Student: A tyrosine stands out on one helix of this site, right beside an arginine. It belongs to our target, a HEPN domain-containing protein from Synechococcales.

The target sequence is: MPPSEDAALLMQIVERHLKGMALTMHPDYPDEDWGFSAQQAVEELLKALIVLGDERPPLTHELRPLAAMARQLLSDDLLNLQVYAVEARYRPGPFPLPTSREALRREIEAFQAQVGQQLAAQQRLEQDETA

The starting minibinder is: MSLEEAADLYEELDAELRRIINGDDDAEMTDEDLLAAIEEVADEVEEVVDGDDFDPELERIYNDIDDLEPVAEKLIEAKRQ

Predicted structure:
């Protein structure tokens, strides 16, 4: 399959997580559950960048190796979501978010927009190749 | 193996792991038996993930299953020391 079609599947997963995060902004919603969705969104965005570079993303949740492979700089706030991938799901808390839900959403939505631009560029390239 | 079958297996393994972590009287497996089951199911799902079709939902479920392994290993290690 073309890289853009694989990346588009990942972006649908990102969109589902972002929608769920938007509906659960209230602080009574557990930080561990919100942080998990946020970590997932970042992970899938990094994997989308790897796929757009015509590489197979590794089977990992680790944001630092994925960011290195994607050649993407992430803020410390996004990197610190790592704890929600596994540890926060099985150990007693607290696991407070690295910054506010509003700030994290803003950062992830900006990253989503960046990847979306690269996806659109790749789709145009693939159209020209198949024409 | 289907995505639904893999998700069901994950949920069963996760529920048993949580029963053991919480010390519930109704846990059905030892932590060693659970680790072996996690490894077997992860291997089965990985074979499907390594196929030609890109299925990010199935990759997600594989990762969820595989992530249970280090959690179960820590439980076994904690009981020994």
């Amino acid at each position: 399959m073309p890289p853009s079609e694989d990346a588009a599947l990942l972006m649908q997963i990102v969109e589902r997580h972002l929608k769920g995060m938007a509906l659960t902004m209230h602080p009574d919603y557990p930080d561990e559950d919100w942080g998990f969705s946020a970590q997932q969104a970042v992970e899938e965005l990094l994997k989308a960048l790897i796929v757009l570079g015509d590489e197979r993303p590794p089977l990992t949740h680790e944001l630092r190796p994925l960011a290195a492979m994607a050649r993407q700089l992430l803020s410390d706030d996004l990197l610190n979501l790592q704890v929600y991938a596994v540890e926060a799901r099985y150990r007693p808390g607290p696991f407070p978010l690295p910054t506010s839900r509003e700030a994290l959403r803003r950062e992830i939505e900006a990253f989503q927009a960046q990847v979306g631009q690269q996806l659109a560029a790749q789709q145009r390239l693939e159209q020209d190749e198949t024409a | 193996m289907s995505l639904e079958e893999a998700a069901d297996l994950y949920e069963e393994l996760d529920a048993e792991l949580r029963r053991i972590i919480n010390g519930d009287d109704d846990a059905e497996m030892t932590d060693e038996d659970l680790l072996a089951a996690i490894e077997e199911v992860a291997d089965e799902v990985e074979e499907v993930v390594d196929g030609d079709d890109f299925d990010p939902e199935l990759e997600r479920i594989y990762n969820d299953i595989d992530d249970l392994e280090p959690v179960a290993e820590k439980l076994i290690e904690a009981k020994r020391q």

How do they meet?

Tutor: All structures and outcomes here are computed, so each verdict reflects a prediction rather than a measurement. That tyrosine is the target's Tyr90, surrounded by side chains from the binder's first and third helices. The binder's third helix also runs past target His61 and Leu59, and the loop before it rests against target Leu10 and Pro57.

Student: What happens with binder Arg60 to Lys, in the third helix?

Tutor: Predicted binding is about the same, so the starting design remains the current lead. Arginine only grazes target Gln40, and lysine, also positive, just brushes Gln40 and Phe36.

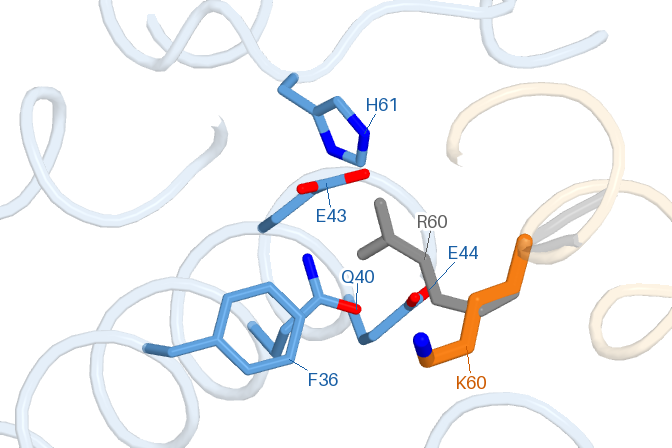
Binder Arg60 to Lys, with the old side chain gray, the new one orange, and target Phe36, Gln40, Glu43, Glu44 and His61 blue. Throughout, dashed lines are the polar contacts of just the one model drawn; the text counts only contacts that most of the models share.

Student: And Asn63 to Thr, a turn along the same helix?

Tutor: The ranking hardly moves, and Asn63 stays. Asparagine lies against target His61, while threonine, another small polar residue, keeps that contact and adds Thr60 without evident benefit.

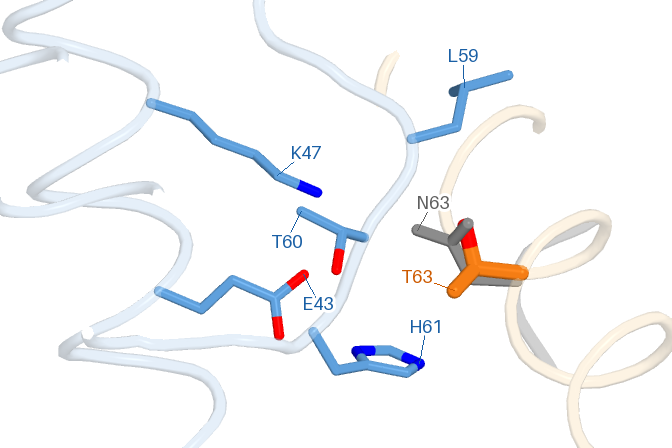
Binder Asn63 to Thr, near target Leu59, Thr60 and His61.

Student: What about Arg18 to Val in the binder's first helix?

Tutor: That design ranks lower and is dropped. Arg18 hydrogen-bonds to the backbone of target Arg89 and leans on Tyr90. The valine design has no reliable pose, but a short, nonpolar side chain could not supply that bond, which may explain the loss.

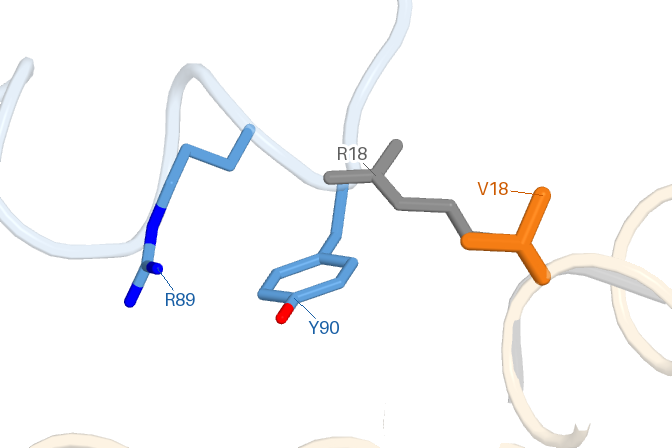
Binder Arg18 to Val, beside target Arg89 and Tyr90.

Student: How does Tyr10 to Phe, also in the first helix, fare?

Tutor: Predicted binding is stronger, making this the current lead. Removing the hydroxyl gives up a hydrogen bond to target Arg89, and the remaining ring only skims Arg89 and Tyr90. Binder Arg60 also ends up near the similarly charged target Arg16. These contacts don't explain the gain.

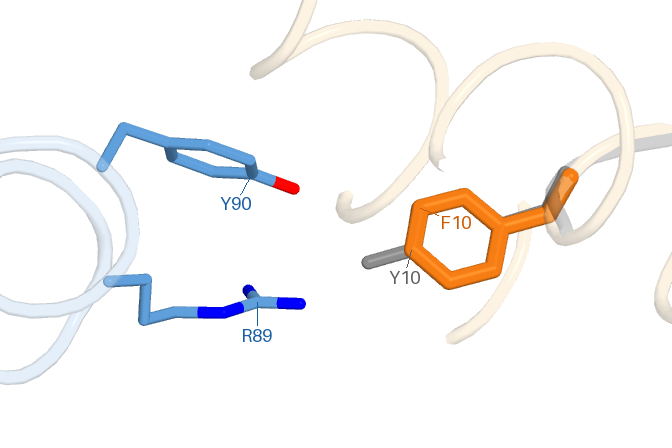
Binder Tyr10 to Phe, with target Arg89 and Tyr90.

Student: What does Ala72 to Leu do in the binder's third helix?

Tutor: It ranks higher and is carried forward. Neither residue has a steady contact with the target, though binder Ile21 regains the contact with target Tyr90 that it has in the starting design. Perhaps the larger leucine acts indirectly, adjusting how the binder's helices fit together.

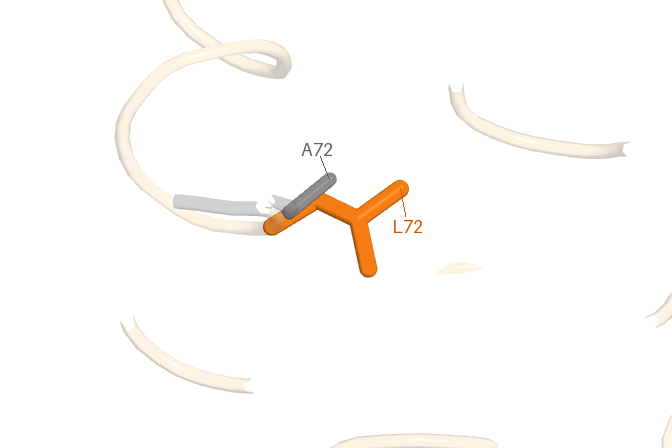
Binder Ala72 to Leu, with no target residue close enough to draw.

Student: And binder Asp67 to Thr, midway along that helix?

Tutor: The predicted effect is strongly negative, so Asp67 stays. Aspartate hydrogen-bonds to target His61 and sits against Val86, whereas threonine keeps only the Val86 contact. A carboxylate is a good partner for a histidine ring's NH, and losing that pairing probably accounts for some of the cost.

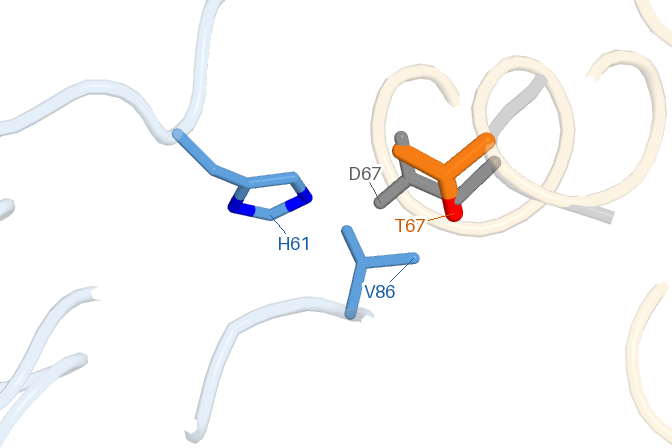
Binder Asp67 to Thr, next to target His61 and Val86.

Student: Suppose the binder takes Leu17 to Ile, Glu57 to Asp and Leu68 to Lys together.

Tutor: It is a far poorer predicted binder and is set aside, with no dependable pose to inspect. In the current lead, Leu17 in the first helix and Leu68 in the third both touch target Tyr90. Glu57, early in the third, meets target Ile13 and forms a salt bridge with Arg16. A charge beside the aromatic ring, altered branching or a shorter acid could each hurt, but this design cannot separate them.

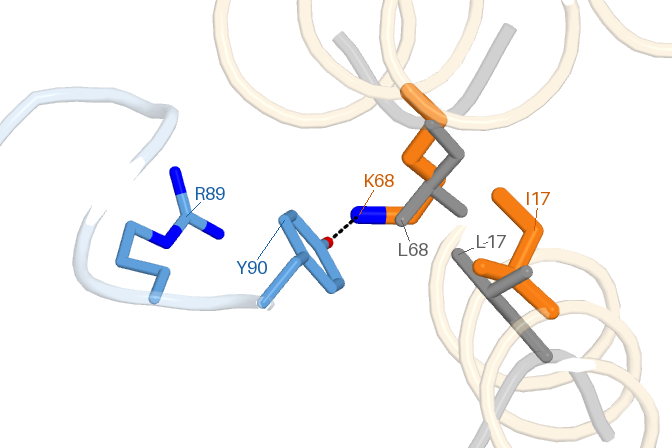
Binder Leu68 to Lys and Leu17 to Ile, by target Arg89 and Tyr90.

Student: Back at binder position 60, what about Arg60 to Asn?

Tutor: The calculation favors it, and it becomes the current lead. Arginine holds a positive charge near target Arg16, while neutral asparagine hydrogen-bonds to target Glu44. Trading likely repulsion for a polar bond is a plausible reason, and it fits the lack of gain from lysine, which keeps the charge.

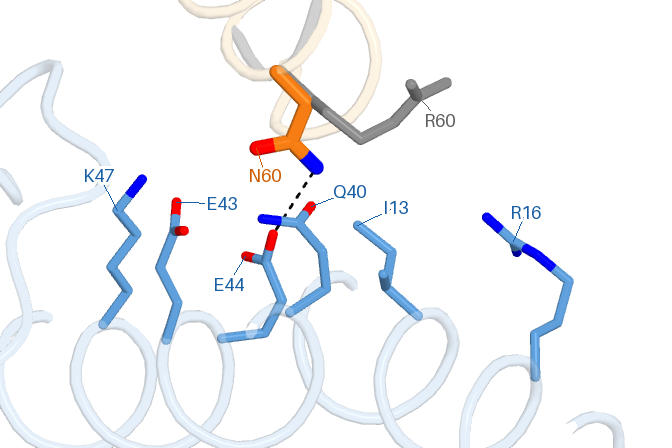
Binder Arg60 to Asn, among target residues including Arg16, Gln40 and Glu44.

Student: What comes of combining Asp14 to Pro, Glu46 to Met and Asp67 to Glu in the binder?

Tutor: Predicted binding is much weaker, and none is kept. Beforehand, Asp14 hydrogen-bonds to target Tyr90, Glu46 in the second helix grazes target Leu59, and Asp67 pairs with target His61. Afterward, the binder cannot be placed with confidence. Proline may disrupt the first helix, or glutamate may be too long for the histidine, but the blame can't be assigned.

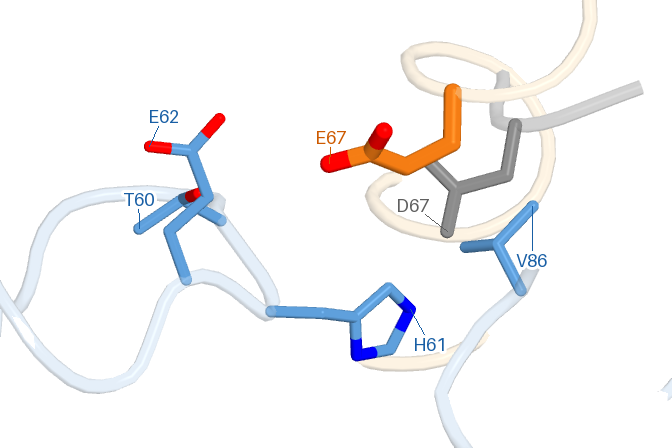
Binder Asp67 to Glu, with target Thr60, His61, Glu62 and Val86.

Student: And binder Val49 to Ile, Glu59 to Asp and Ala78 to Glu together?

Tutor: This design ranks higher, so all three enter the current lead. In the second helix, Val49 touches target Leu59 and bonds through its backbone to Arg56, while isoleucine only brushes them. In the third, Asp59 preserves glutamate's salt bridge to target Arg56 and its contact with Leu59. Glu78 reaches target Arg91 for a salt bridge where alanine has no steady contact. Acids suit these arginines, but this comparison can't credit any one substitution.

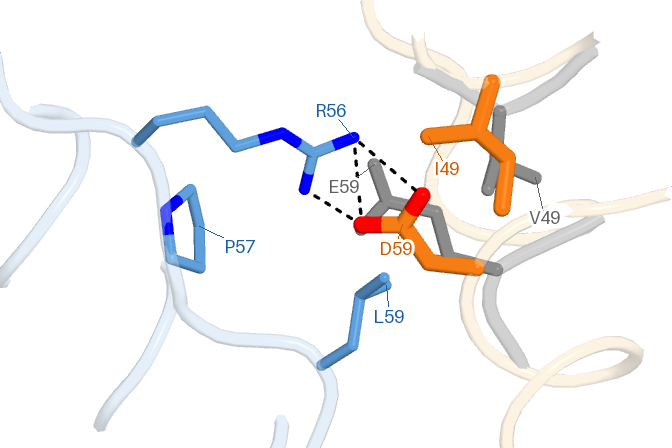
Binder Glu59 to Asp and Val49 to Ile, alongside target Arg56, Pro57 and Leu59.

Student: How about binder Asp67 to Trp?

Tutor: It is disfavored by the calculation, and aspartate remains. The large ring spreads over target His61, Glu62 and Val86 but loses this position's hydrogen bond to His61. Binder Asp64 bonds to the histidine instead, which might soften the loss. Broader contact seems a poor exchange for the original pairing.

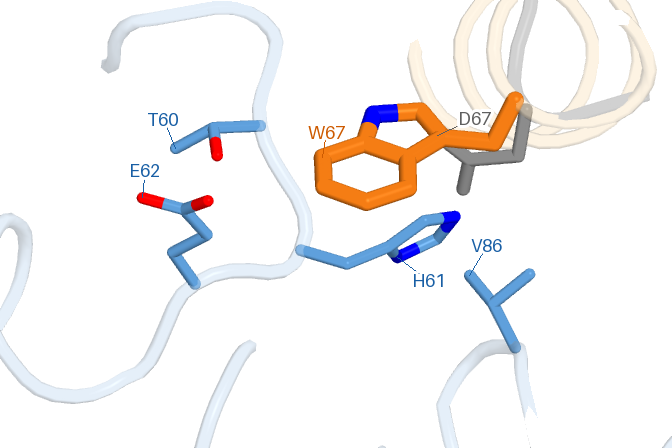
Binder Asp67 to Trp, near target Thr60, His61, Glu62 and Val86.

Student: What about Phe54 to Val, in the loop before the binder's third helix?

Tutor: Predicted binding is weaker, so Phe54 is retained. Its ring spans target Asp6, Leu10, Val51, Arg56 and Pro57, and valine no longer reaches the nonpolar Leu10 and Val51. Binder Ile49 settles onto target Leu59 and binder Asp64 bonds to target His61, but these apparently don't make up for the underfilled patch.

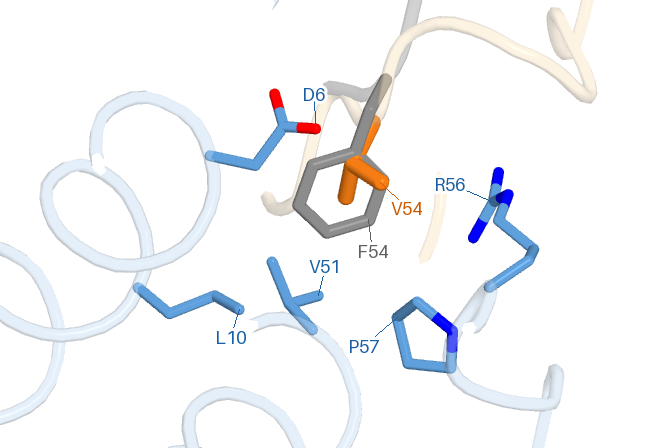
Binder Phe54 to Val, with target Asp6, Leu10, Val51, Arg56 and Pro57.

Student: And Lys74 to Leu, late in the binder's third helix?

Tutor: The predicted effect is neutral, and the current lead stands. Lysine sits near the positive target Arg91, which leucine merely skims. Removing a like charge brings no gain here, possibly because water already screens it.

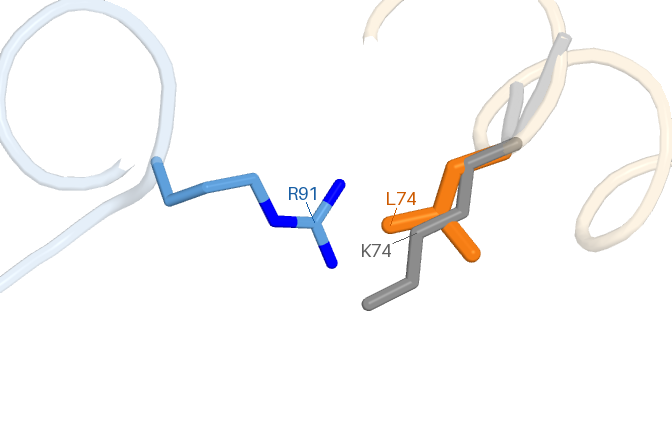
Binder Lys74 to Leu, beside target Arg91.

Student: What happens with binder Glu78 to Lys?

Tutor: It ranks about level, so Glu78 stays. The salt bridge to target Arg91 disappears, and lysine finds no lasting partner. That suggests the bridge adds little, and that the earlier combined gain may owe more to binder Ile49, Asp59 or both.

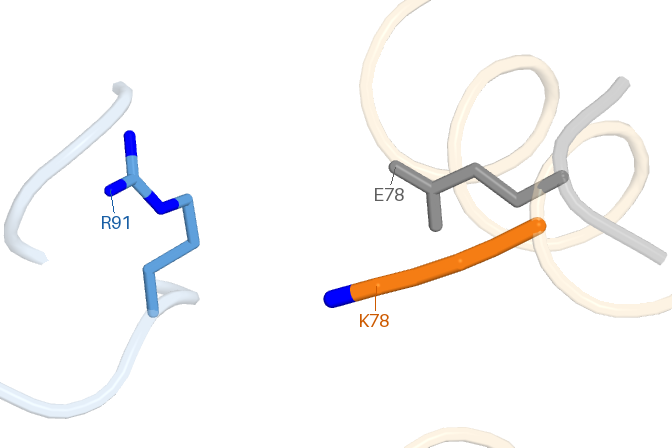
Binder Glu78 to Lys, with target Arg91.

Student: How does binder Asn63 to Gln compare?

Tutor: Predicted binding is essentially unchanged, and the substitution isn't adopted. In the current lead, Asn63 lies along target Leu59, Thr60 and His61 and bonds to the Thr60 backbone. The longer glutamine keeps all this and adds hydrogen bonds to target Glu43, Lys47 and His61. They may only repay the cost of shedding water and ordering a flexible side chain.

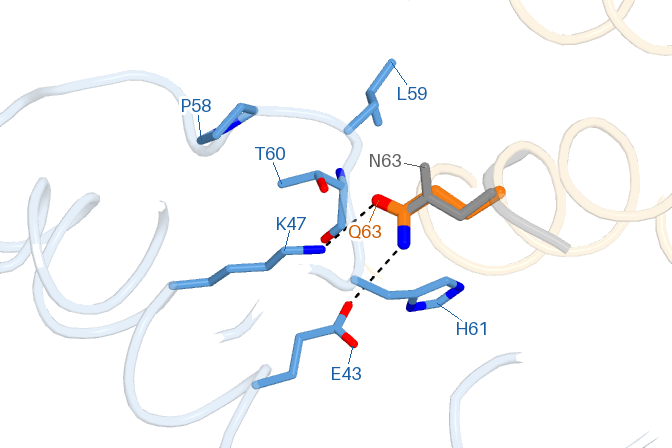
Binder Asn63 to Gln, among target residues including Glu43, Lys47, Thr60 and His61.

Student: What about Val71 to Arg in the binder's third helix?

Tutor: The design ranks far lower, and valine is kept. Both residues rest against target Tyr90, so the contacts alone don't explain the drop. A compact nonpolar group probably fits beside that ring better than a long, charged one that needs hydration.

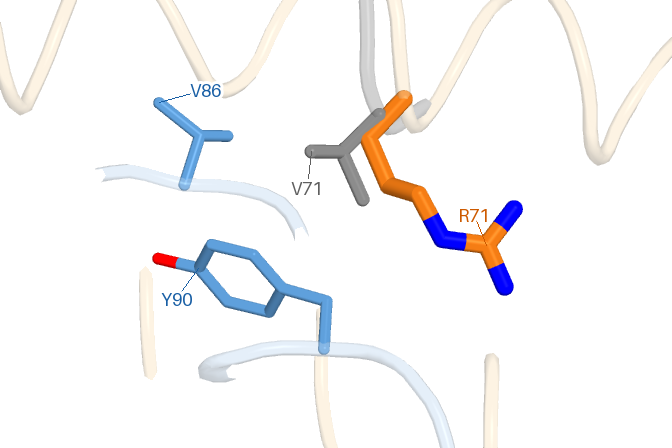
Binder Val71 to Arg, next to target Val86 and Tyr90.

Student: And binder Asn60 to Tyr?

Tutor: That gives a poorer predicted binder, so Asn60 remains. Tyrosine lies against target Phe36, Gln40 and His61 but gives up the hydrogen bond to Glu44. Meanwhile, binder Glu57 loses touch with target Ile13, and binder Ile49 gains contact with target Leu59. The bulky ring may be shifting the helix where a small amide fits easily.

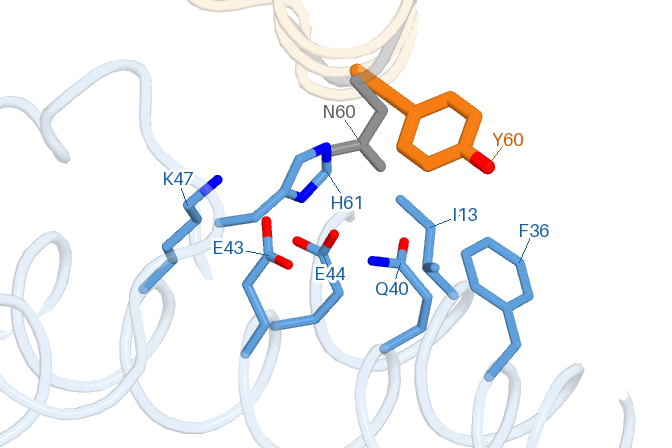
Binder Asn60 to Tyr, near target Ile13, Phe36, Gln40, Glu44 and His61.

Student: What does Glu46 to Asp do in the binder's second helix?

Tutor: The calculation shows no real preference, and Glu46 stays. Either acid makes only glancing contact with target Leu59, so length seems to matter little here.

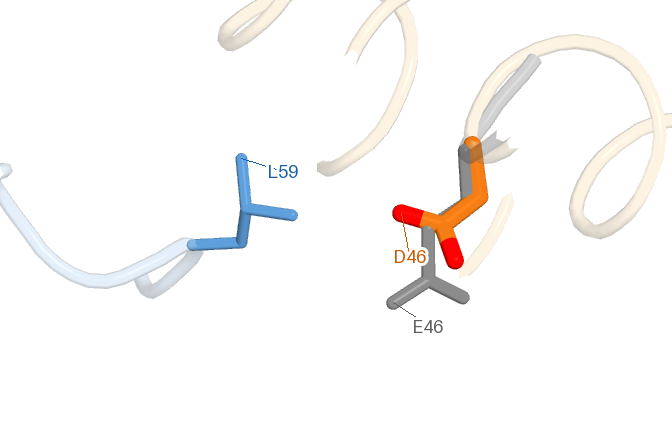
Binder Glu46 to Asp, beside target Leu59.

Student: Which design is best overall?

Tutor: The one carrying Tyr10 to Phe, Val49 to Ile, Glu59 to Asp, Arg60 to Asn, Ala72 to Leu and Ala78 to Glu. It ranks far higher than the start, and its interface is predicted with confidence.

Its sequence is: MSLEEAADLFEELDAELRRIINGDDDAEMTDEDLLAAIEEVADEVEEVIDGDDFDPELDNIYNDIDDLEPVLEKLIEEKRQ

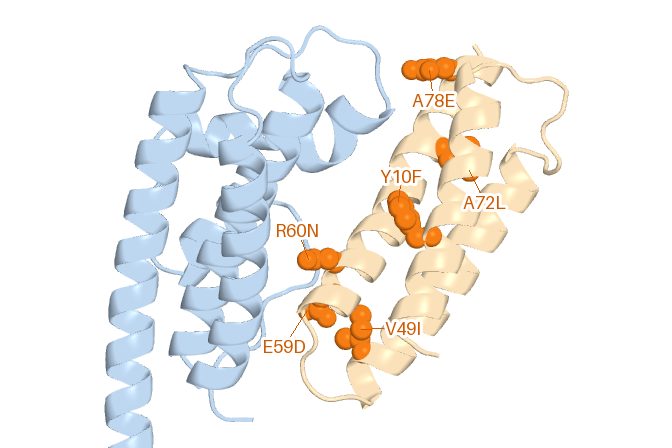
The whole final complex, with the target pale blue, the binder pale orange and the side chains that differ from the start as orange spheres.

Student: So what does this target want from a binder?

Tutor: The predictions favor a design that surrounds target Tyr90 with nonpolar side chains, here binder Leu17, Ile21, Leu68 and Val71, while Asp14 and Arg18 supply hydrogen bonds. Of these, only Arg18 and Val71 are changed on their own, and both outrank their replacements. Phenylalanine at binder position 10 and leucine at 72 are also favored, despite little or no direct contact.

Elsewhere, the calculation prefers aspartate at binder position 67 for target His61, a small neutral amide at 60 for target Glu44, and a large aromatic at 54 for target Leu10 and Val51. The best design also has acids at 57 and 59 facing target Arg16 and Arg56, though their separate contributions are unknown. Binder positions 46, 63, 74 and 78 tolerate the single substitutions tried.

The predictions argue against putting a long positive side chain at binder position 71, shrinking Phe54 or Arg18, and trading the hydrogen bonds of Asn60 or Asp67 for aromatic bulk.